The surface that this 69-residue minibinder covered on its target, a DUF35 domain-containing protein from Actinomycetes, was a patch of strands bearing aromatic and aliphatic side chains, bordered by loops rich in proline and charged residues. All structures and changes in binding described here came from computation, and none was measured.

Target sequence: MTTTVEHGRSPVDPRPVGAETNGTVTITGWRCVSCAHPLTQEVLRCPLCRSRVGPATFATSGVVWASTCLRVRVPDYPPPFAVAYLTLDDGPRVLVHTPGDSPIRPGRRATVTSVSPAGDLVANESEDRA

Starting binder: QYERLKEALRRGLEAAARVFTDYLREELGFEVEEPPSIFASPENSSIDEAAEFFMALINYIRYKVFAAQ

Computed backbone of the complex, before any changes:
């Protein structure tokens, strides 16, 4: 076997696993079996209590904790494009794409409504309940 | 004193956002339009949480760039 990128091996995919089937999005990851701490990546031990973790499914709605507009060129997304760090209602924080180049203000609610062909979560601002 | 603590935390998060933006530009060569807005509630935010967001952005961008090669 010949390795062509010795020190630049592809990094581990940091994205949460999302799937979209007939307009329904599922976001899966891991949760500590003892303290219920949610994680997007499998780890041997919970970072809070060091118990084992098991598979979990998370809510698709949450509150935007932070957001920005990126001008970096990455595949499939010409700059500028907006992203948000979304705290899922009983899940982890996840990085999502949001439409356009205007970041959603922190504190607003958003819902993951689709998964892009590139495997990225796409969220839209959702209605405030009050 | 509570209002002083809230303002100090907000200023610290803004400074961290500028350092993160400079790191992306200077060390990784990425263009970031503006420092990220990370203010949602000062009493619910911390430097550790701000660092979490910045690391999430870095890991995502590096993944996208390297995975395309």
């Amino acid at each position: 076997m010949t390795t062509t990128v010795e020190h630049g091996r592809s990094p581990v995919d940091p994205r949460p696993v999302g799937a979209e089937t007939n307009g329904t999005v599922t976001i899966t990851g891991w949760r500590c079996v003892s303290c219920a701490h949610p994680l997007t990546q499998e780890v041997l031990r919970c970072p809070l209590c060091r118990s084992r973790v098991g598979p979990a499914t998370f809510a698709t709605s949450g509150v935007v904790w932070a957001s920005t507009c990126l001008r970096v060129r990455v595949p499939d997304y010409p700059p500028p494009f907006a992203v948000a760090y979304l705290t899922l209602d009983d899940g982890p924080r996840v990085l999502v794409h949001t439409p356009g180049d205007s970041p959603i203000r922190p504190g607003r609610r958003a819902t993951v409504t689709s998964v892009s062909p590139a495997g990225d979560l796409v969220a839209n601002e959702s209605e405030d309940r009050a | 004193q509570y209002e002083r603590l809230k303002e100090a935390l907000r200023r610290g998060l803004e400074a961290a956002a500028r350092v993160f933006t400079d790191y992306l530009r200077e060390e990784l060569g990425f263009e970031v339009e503006e420092p990220p807005s990370i203010f949602a509630s000062p009493e619910n935010s911390s430097i550790d949480e701000a660092a979490e967001f910045f690391m999430a952005l870095i890991n995502y961008i590096r993944y996208k760039v390297f995975a395309a090669q």

At the start, a long binder loop made backbone hydrogen bonds with target Ser67, Arg71 and Val72. The binder's third helix ran from target Trp65 and Tyr85, past Leu95, to the loop around Pro14. Each mutant was made from the working design, meaning the best one so far, and compared with it. Swaps always refer to binder residues.

The first mutant combined Ala50→Ile and Phe66→Glu in the third helix. Ala50 had grazed target Trp65, and Phe66 had rested on target Pro11. The pair was predicted to be beneficial and entered the working design. Both new residues kept the old contacts, while in the binder loop Glu31 and Glu33 gained backbone hydrogen bonds to target Arg73 and Arg71, respectively. The loop may have become better seated, but neither swap could be credited alone.

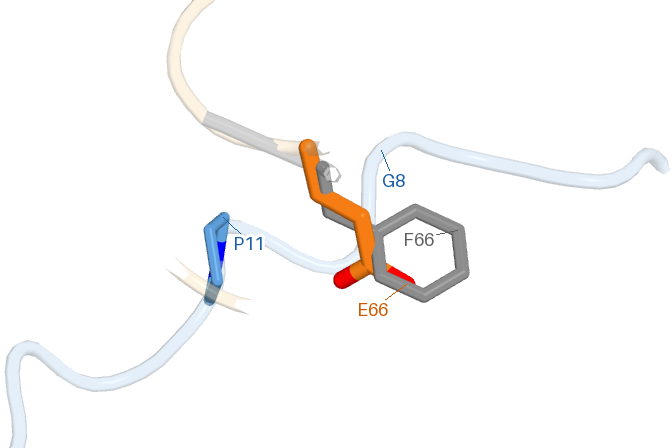
Phe66→Glu near target Gly8 and Pro11, with the old side chain gray, the new one orange and target residues blue. The close-ups each come from a single predicted structure, whose polar contacts are dashed; the discussion ignores those that don't recur across predictions.

Phe30→Val changed a loop residue that had only brushed target Val72. The predicted effect was strongly positive, and the swap was kept. Valine itself made just glancing contact with target Val72 and Arg73, but binder Ile61 moved from target Leu70 to Val74, and binder Lys64 gained a salt bridge to target Asp76. Removing a bulky ring that contributed little may have let the neighboring parts of the binder settle more favorably.

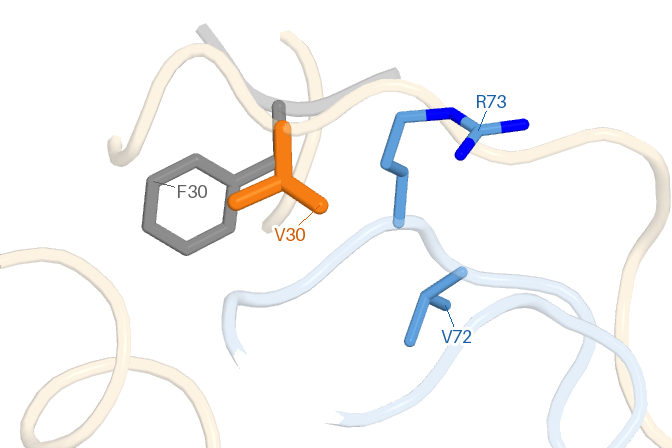
Phe30→Val beside target Val72 and Arg73.

Glu52→Lys reversed a charge in the third helix, where glutamate had lain against target Tyr85, hydrogen-bonded to it and formed a salt bridge with target Arg93. The swap was predicted to be neutral and was not adopted. Lysine retained only a faint contact with the tyrosine. The lost bonds were perhaps worth little, as often happens when water competes for exposed polar groups.

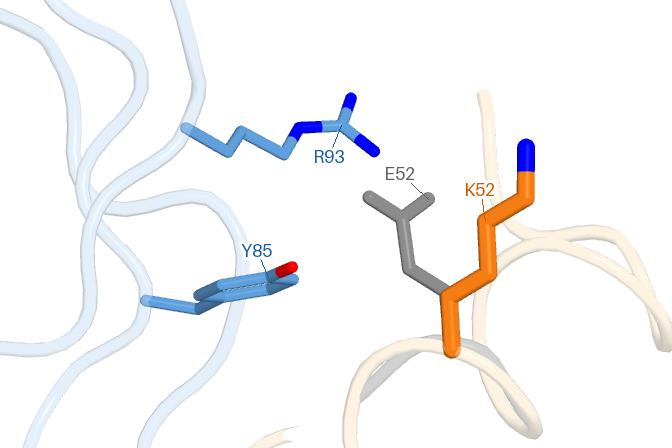
Glu52→Lys with target Tyr85 and Arg93.

The next mutant paired Glu34→Asp in the loop with Asn59→Thr in the third helix. Glu34 had leaned on target Arg71 in a salt bridge, and Asn59 had touched target Pro14. The combination was expected to reduce affinity and was dropped. Threonine still met the proline, but the shorter aspartate had no stable target contact, and binder Glu31 shifted from target Arg73 to Arg71. A disturbed loop was a plausible cause, although threonine's poor fit in helices could also have contributed.

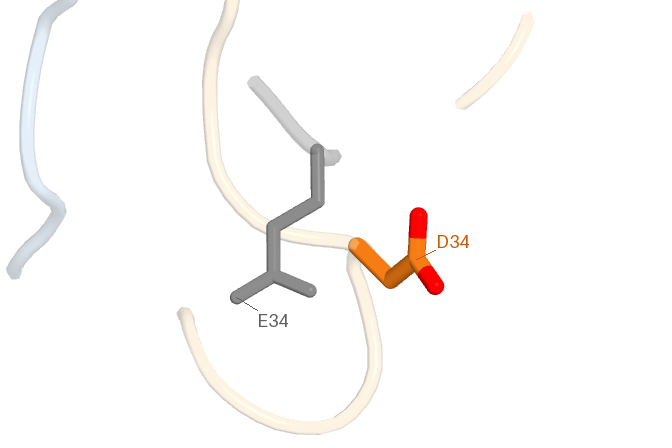
Glu34→Asp, with the old binder overlaid on the new pose and no target residue near enough to draw.

Tyr60→Leu and Lys64→His came together in the third helix. Tyr60 had nestled among target Arg15, Leu95, His97 and Asp120, hydrogen-bonding to the histidine and aspartate. Lys64 had formed salt bridges with target Asp76 and Asp120, close to the like charge of Arg15. The predicted effect was neutral, so the working design stood. Leucine kept target Arg15 and Leu95, while histidine met target Tyr77 and hydrogen-bonded to Asp120. New packing and less charge repulsion may have offset the lost bonds.

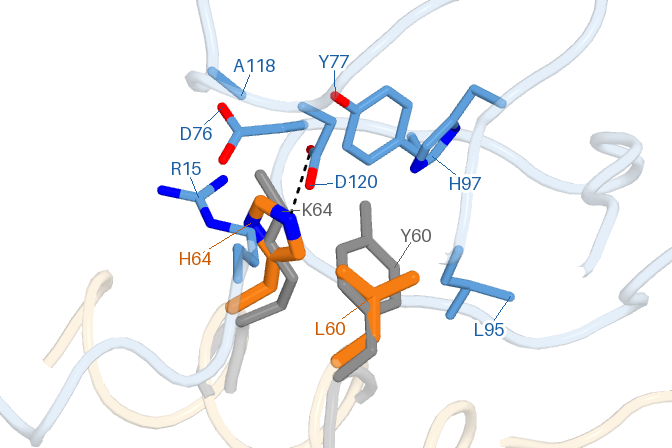
Tyr60→Leu and Lys64→His among target Arg15, Asp76, Tyr77, Leu95, His97 and Asp120.

Glu49→Asn altered a third-helix residue that had contacted target Trp65 and paired with the charge of target Arg93. It was expected to leave affinity about the same and was not retained. Asparagine stayed against the tryptophan without the salt bridge, while binder Phe53 lost touch with that ring. As at binder position 52, an individual ion pair with target Arg93 appeared dispensable.

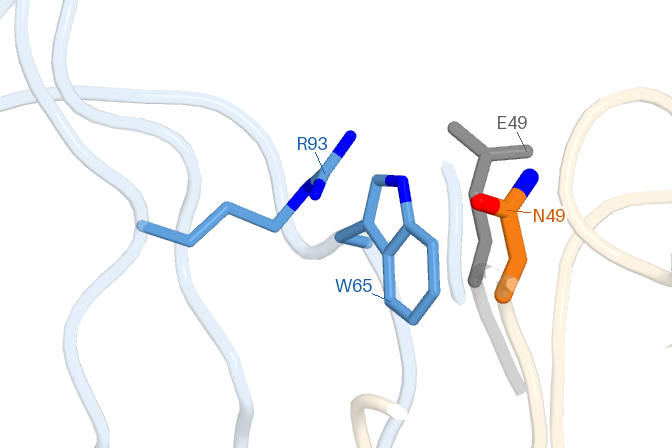
Glu49→Asn with target Trp65 and Arg93.

Phe53→Leu replaced a third-helix ring that had spanned target Trp65, Ala66, Ser67, Thr68 and Tyr85. This swap was predicted to be neutral, and phenylalanine stayed in the working design. Leucine reached only target Trp65 and Tyr85, suggesting that a fairly large hydrophobic side chain could serve here without being aromatic.

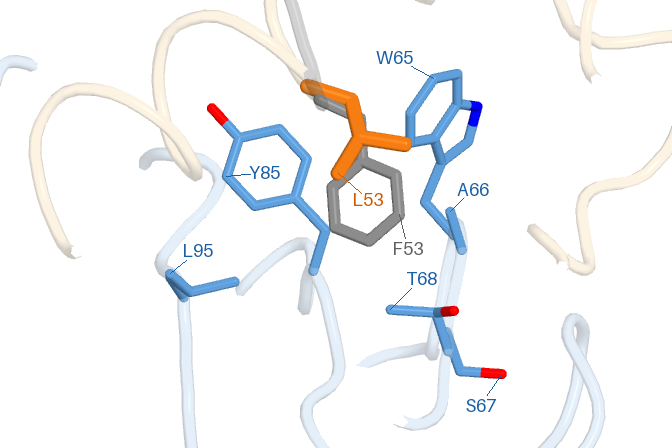
Phe53→Leu against target Trp65 through Thr68, Tyr85 and Leu95.

Phe53→Thr took the same ring away from target Tyr85 and the strand from Trp65 to Thr68. The predicted effect was negative, and the mutant was set aside. Threonine touched only the tyrosine. Given that leucine had been tolerated, threonine was probably too small and polar to cover this patch.

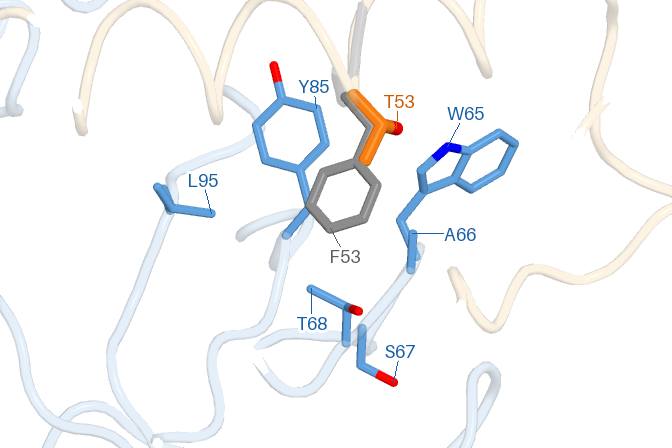
Phe53→Thr against target Trp65 through Thr68, Tyr85 and Leu95.

Another mutant joined Leu24→Ser in the second helix to Ser37→Asn in the loop. Leu24 had skimmed target Val72, and Ser37 had made a backbone hydrogen bond with target Thr68. The pair was predicted to be deleterious and was discarded. Asparagine preserved that bond, but the new serine had no lasting target contact, and binder Tyr60 lost its hydrogen bond to target Asp120. Losing leucine may have loosened the binder's own packing, though the swaps were not separated.

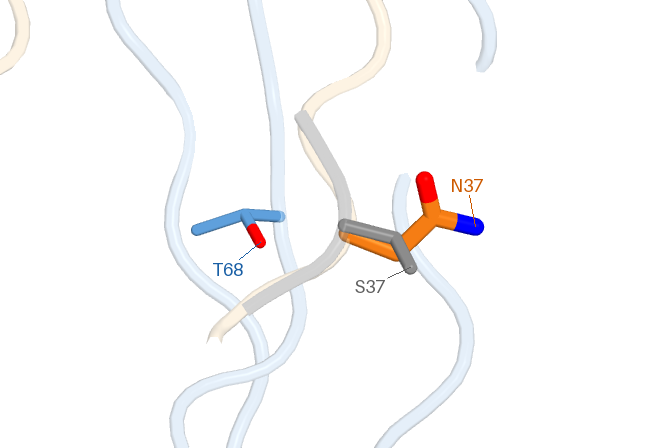
Ser37→Asn beside target Thr68.

Leu57→Val shortened a third-helix side chain that had sat against target Leu70 and Leu95. It was expected to reduce affinity, so leucine remained. Valine had the same partners, and the contacts therefore offered no explanation. Its shorter reach or lower helix propensity might have been responsible.

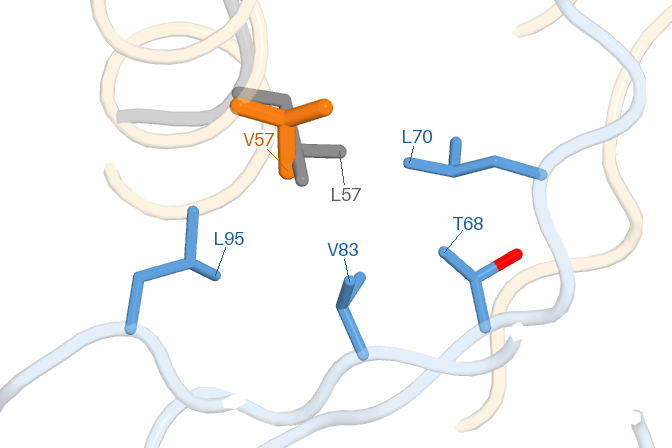
Leu57→Val among target Thr68, Leu70, Val83 and Leu95.

Ile61→Tyr and Val65→Ile both enlarged third-helix residues. Binder Ile61 had rested on target Val74, while binder Val65 had lightly touched target Val74 and Pro75. The predicted effect was strongly negative, and neither swap was kept. Tyrosine spread across target Leu70, Val72 and Val74, and the new isoleucine made no consistent contact. Meanwhile, binder Glu31 lost its backbone bond and salt bridge to target Arg73, and binder Glu33 lost its backbone bond to target Arg71. The larger ring may have wedged the paired loops apart, although its effect was not isolated.

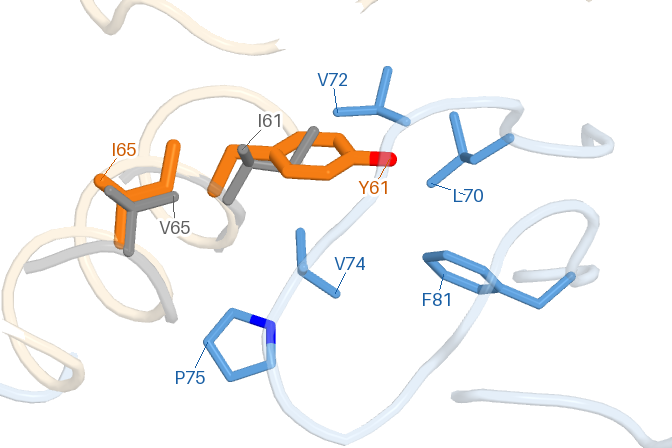
Ile61→Tyr and Val65→Ile with target Leu70, Val72, Val74, Pro75 and Phe81.

Glu52→Tyr revisited the helical glutamate that had bonded to target Tyr85 and Arg93. It was predicted to be neutral and left the working design unchanged. The new ring found no stable partner on the target. Together with the lysine mutant, this suggested that the position contributed little to predicted affinity.

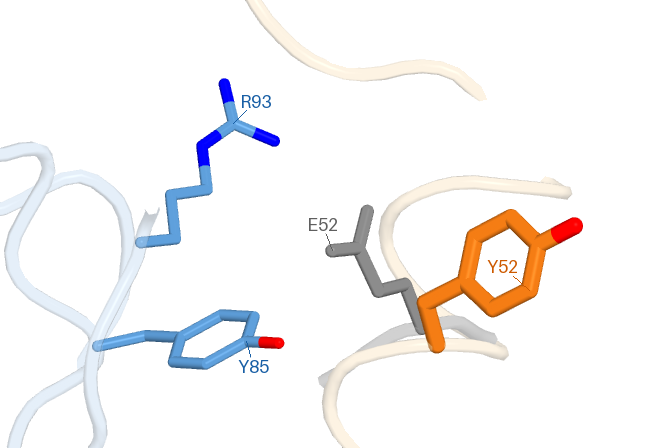
Glu52→Tyr with target Tyr85 and Arg93.

Ala40→Ile added bulk in the loop, where alanine had been only marginally in contact with target Trp65, Ala66 and Pro106. The swap was expected to enhance affinity and joined the working design. Isoleucine settled against target Trp65, while binder Glu52 lost its contacts with target Tyr85. Covering more of the tryptophan with a nonpolar side chain was the likely advantage.

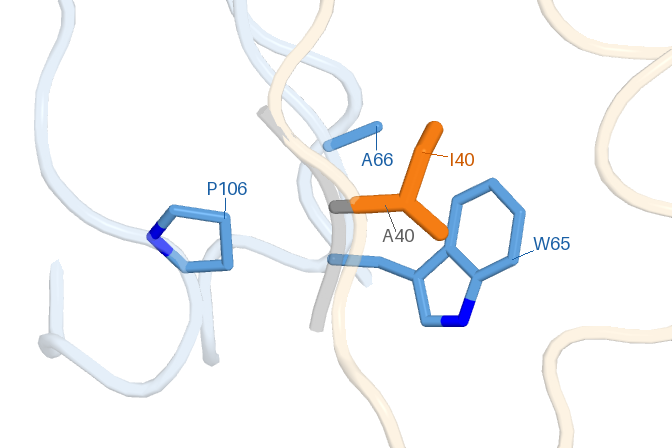
Ala40→Ile near target Trp65, Ala66 and Pro106.

Tyr63→Ile changed a third-helix residue that had lain along target Pro11 through Arg15 and hydrogen-bonded to that arginine. It was predicted to be deleterious and was not carried forward. Isoleucine reached only target Asp13 and Pro14, and binder Glu66 came away from target Pro11. This stretch of the target seemed to favor tyrosine's broad face and polar tip.

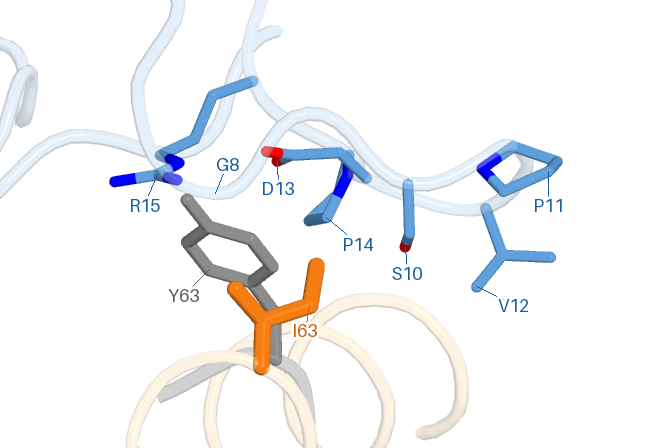
Tyr63→Ile along target Gly8 and Ser10 through Arg15.

Glu43→Ile in the loop was combined with Ile50→Thr in the third helix. Both old residues had sat at the fringe of target Trp65. The predicted effect was negative, so the working design was retained. Both replacements remained just as peripheral, leaving the result unexplained by contacts. A preference for isoleucine at binder position 50 would fit both this mutant and the first, but each included another swap.

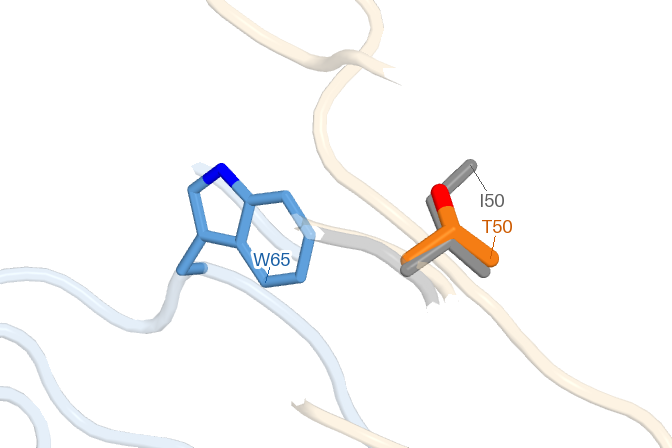
Ile50→Thr near target Trp65.

Ser45→Ile in the loop accompanied Ile61→His in the third helix. Ser45 had grazed target Trp65, and Ile61 had contacted target Val74. The mutant was expected to reduce affinity and was passed over. The new isoleucine did not engage the target, while histidine touched target Val72 and Val74. Binder Ser41, Phe53 and Leu57 lost packing against target Trp65, Ser67 and Leu70, respectively. Like tyrosine, histidine may have been an awkward, partly polar ring for this aliphatic patch, though the loop swap could have shared the blame.

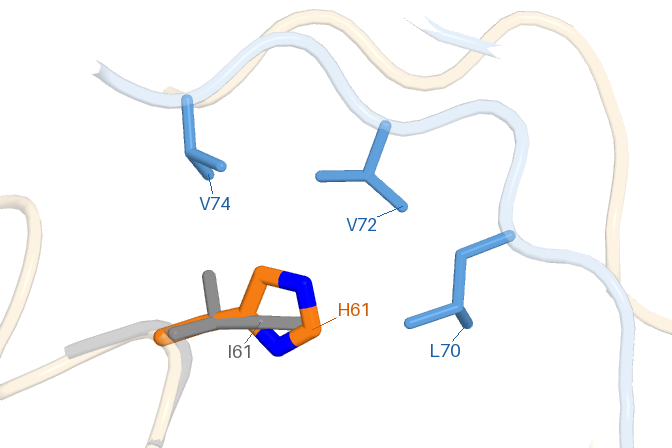
Ile61→His with target Leu70, Val72 and Val74.

The best design overall carried Phe30→Val, Ala40→Ile, Ala50→Ile and Phe66→Glu. Their combined predicted effect relative to the start was strongly positive, and the interface was modelled with confidence.

Final binder: QYERLKEALRRGLEAAARVFTDYLREELGVEVEEPPSIFISPENSSIDEIAEFFMALINYIRYKVEAAQ

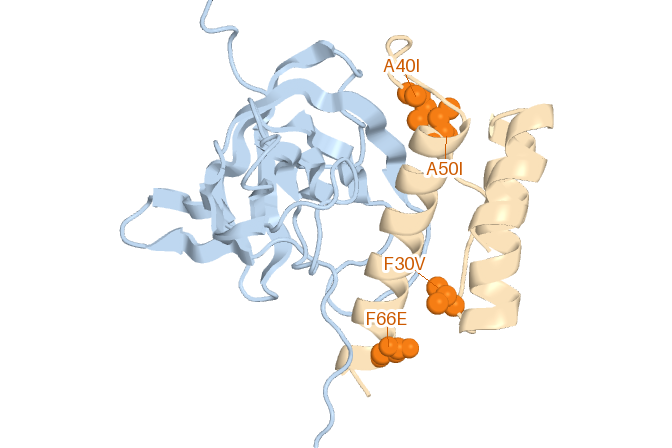
The final complex, with the target pale blue, the binder pale orange and side chains that differ from the start as orange spheres.

Overall, the predictions favored a binder that paired its loop backbone with the target and laid a helix over the adjacent hydrophobic surface. In the best design, binder Glu31, Glu33, Ser37, Phe39 and Ser41 made backbone hydrogen bonds along the target stretch from Trp65 to Arg73. Within that binder loop, the predictions preferred compact valine to phenylalanine at position 30, and isoleucine to alanine at 40, against target Trp65. Less certainly, they favored a glutamate at 34 long enough to reach target Arg71.

On the binder helix, they favored a sizeable hydrophobic residue at 53, leucine at 57 and tyrosine at 63, with isoleucine at 50 and 61 supported only by paired swaps. Binder positions 49 and 52 were permissive, and 60 and 64 tolerated a joint replacement that kept packing on target Leu95 and a polar bond to target Asp120. The predictions argued against smaller beta-branched residues at binder positions 53, 57 and 63, probably against rings at 61, and against extra side-chain contact gained at the expense of the loop's backbone hydrogen bonds.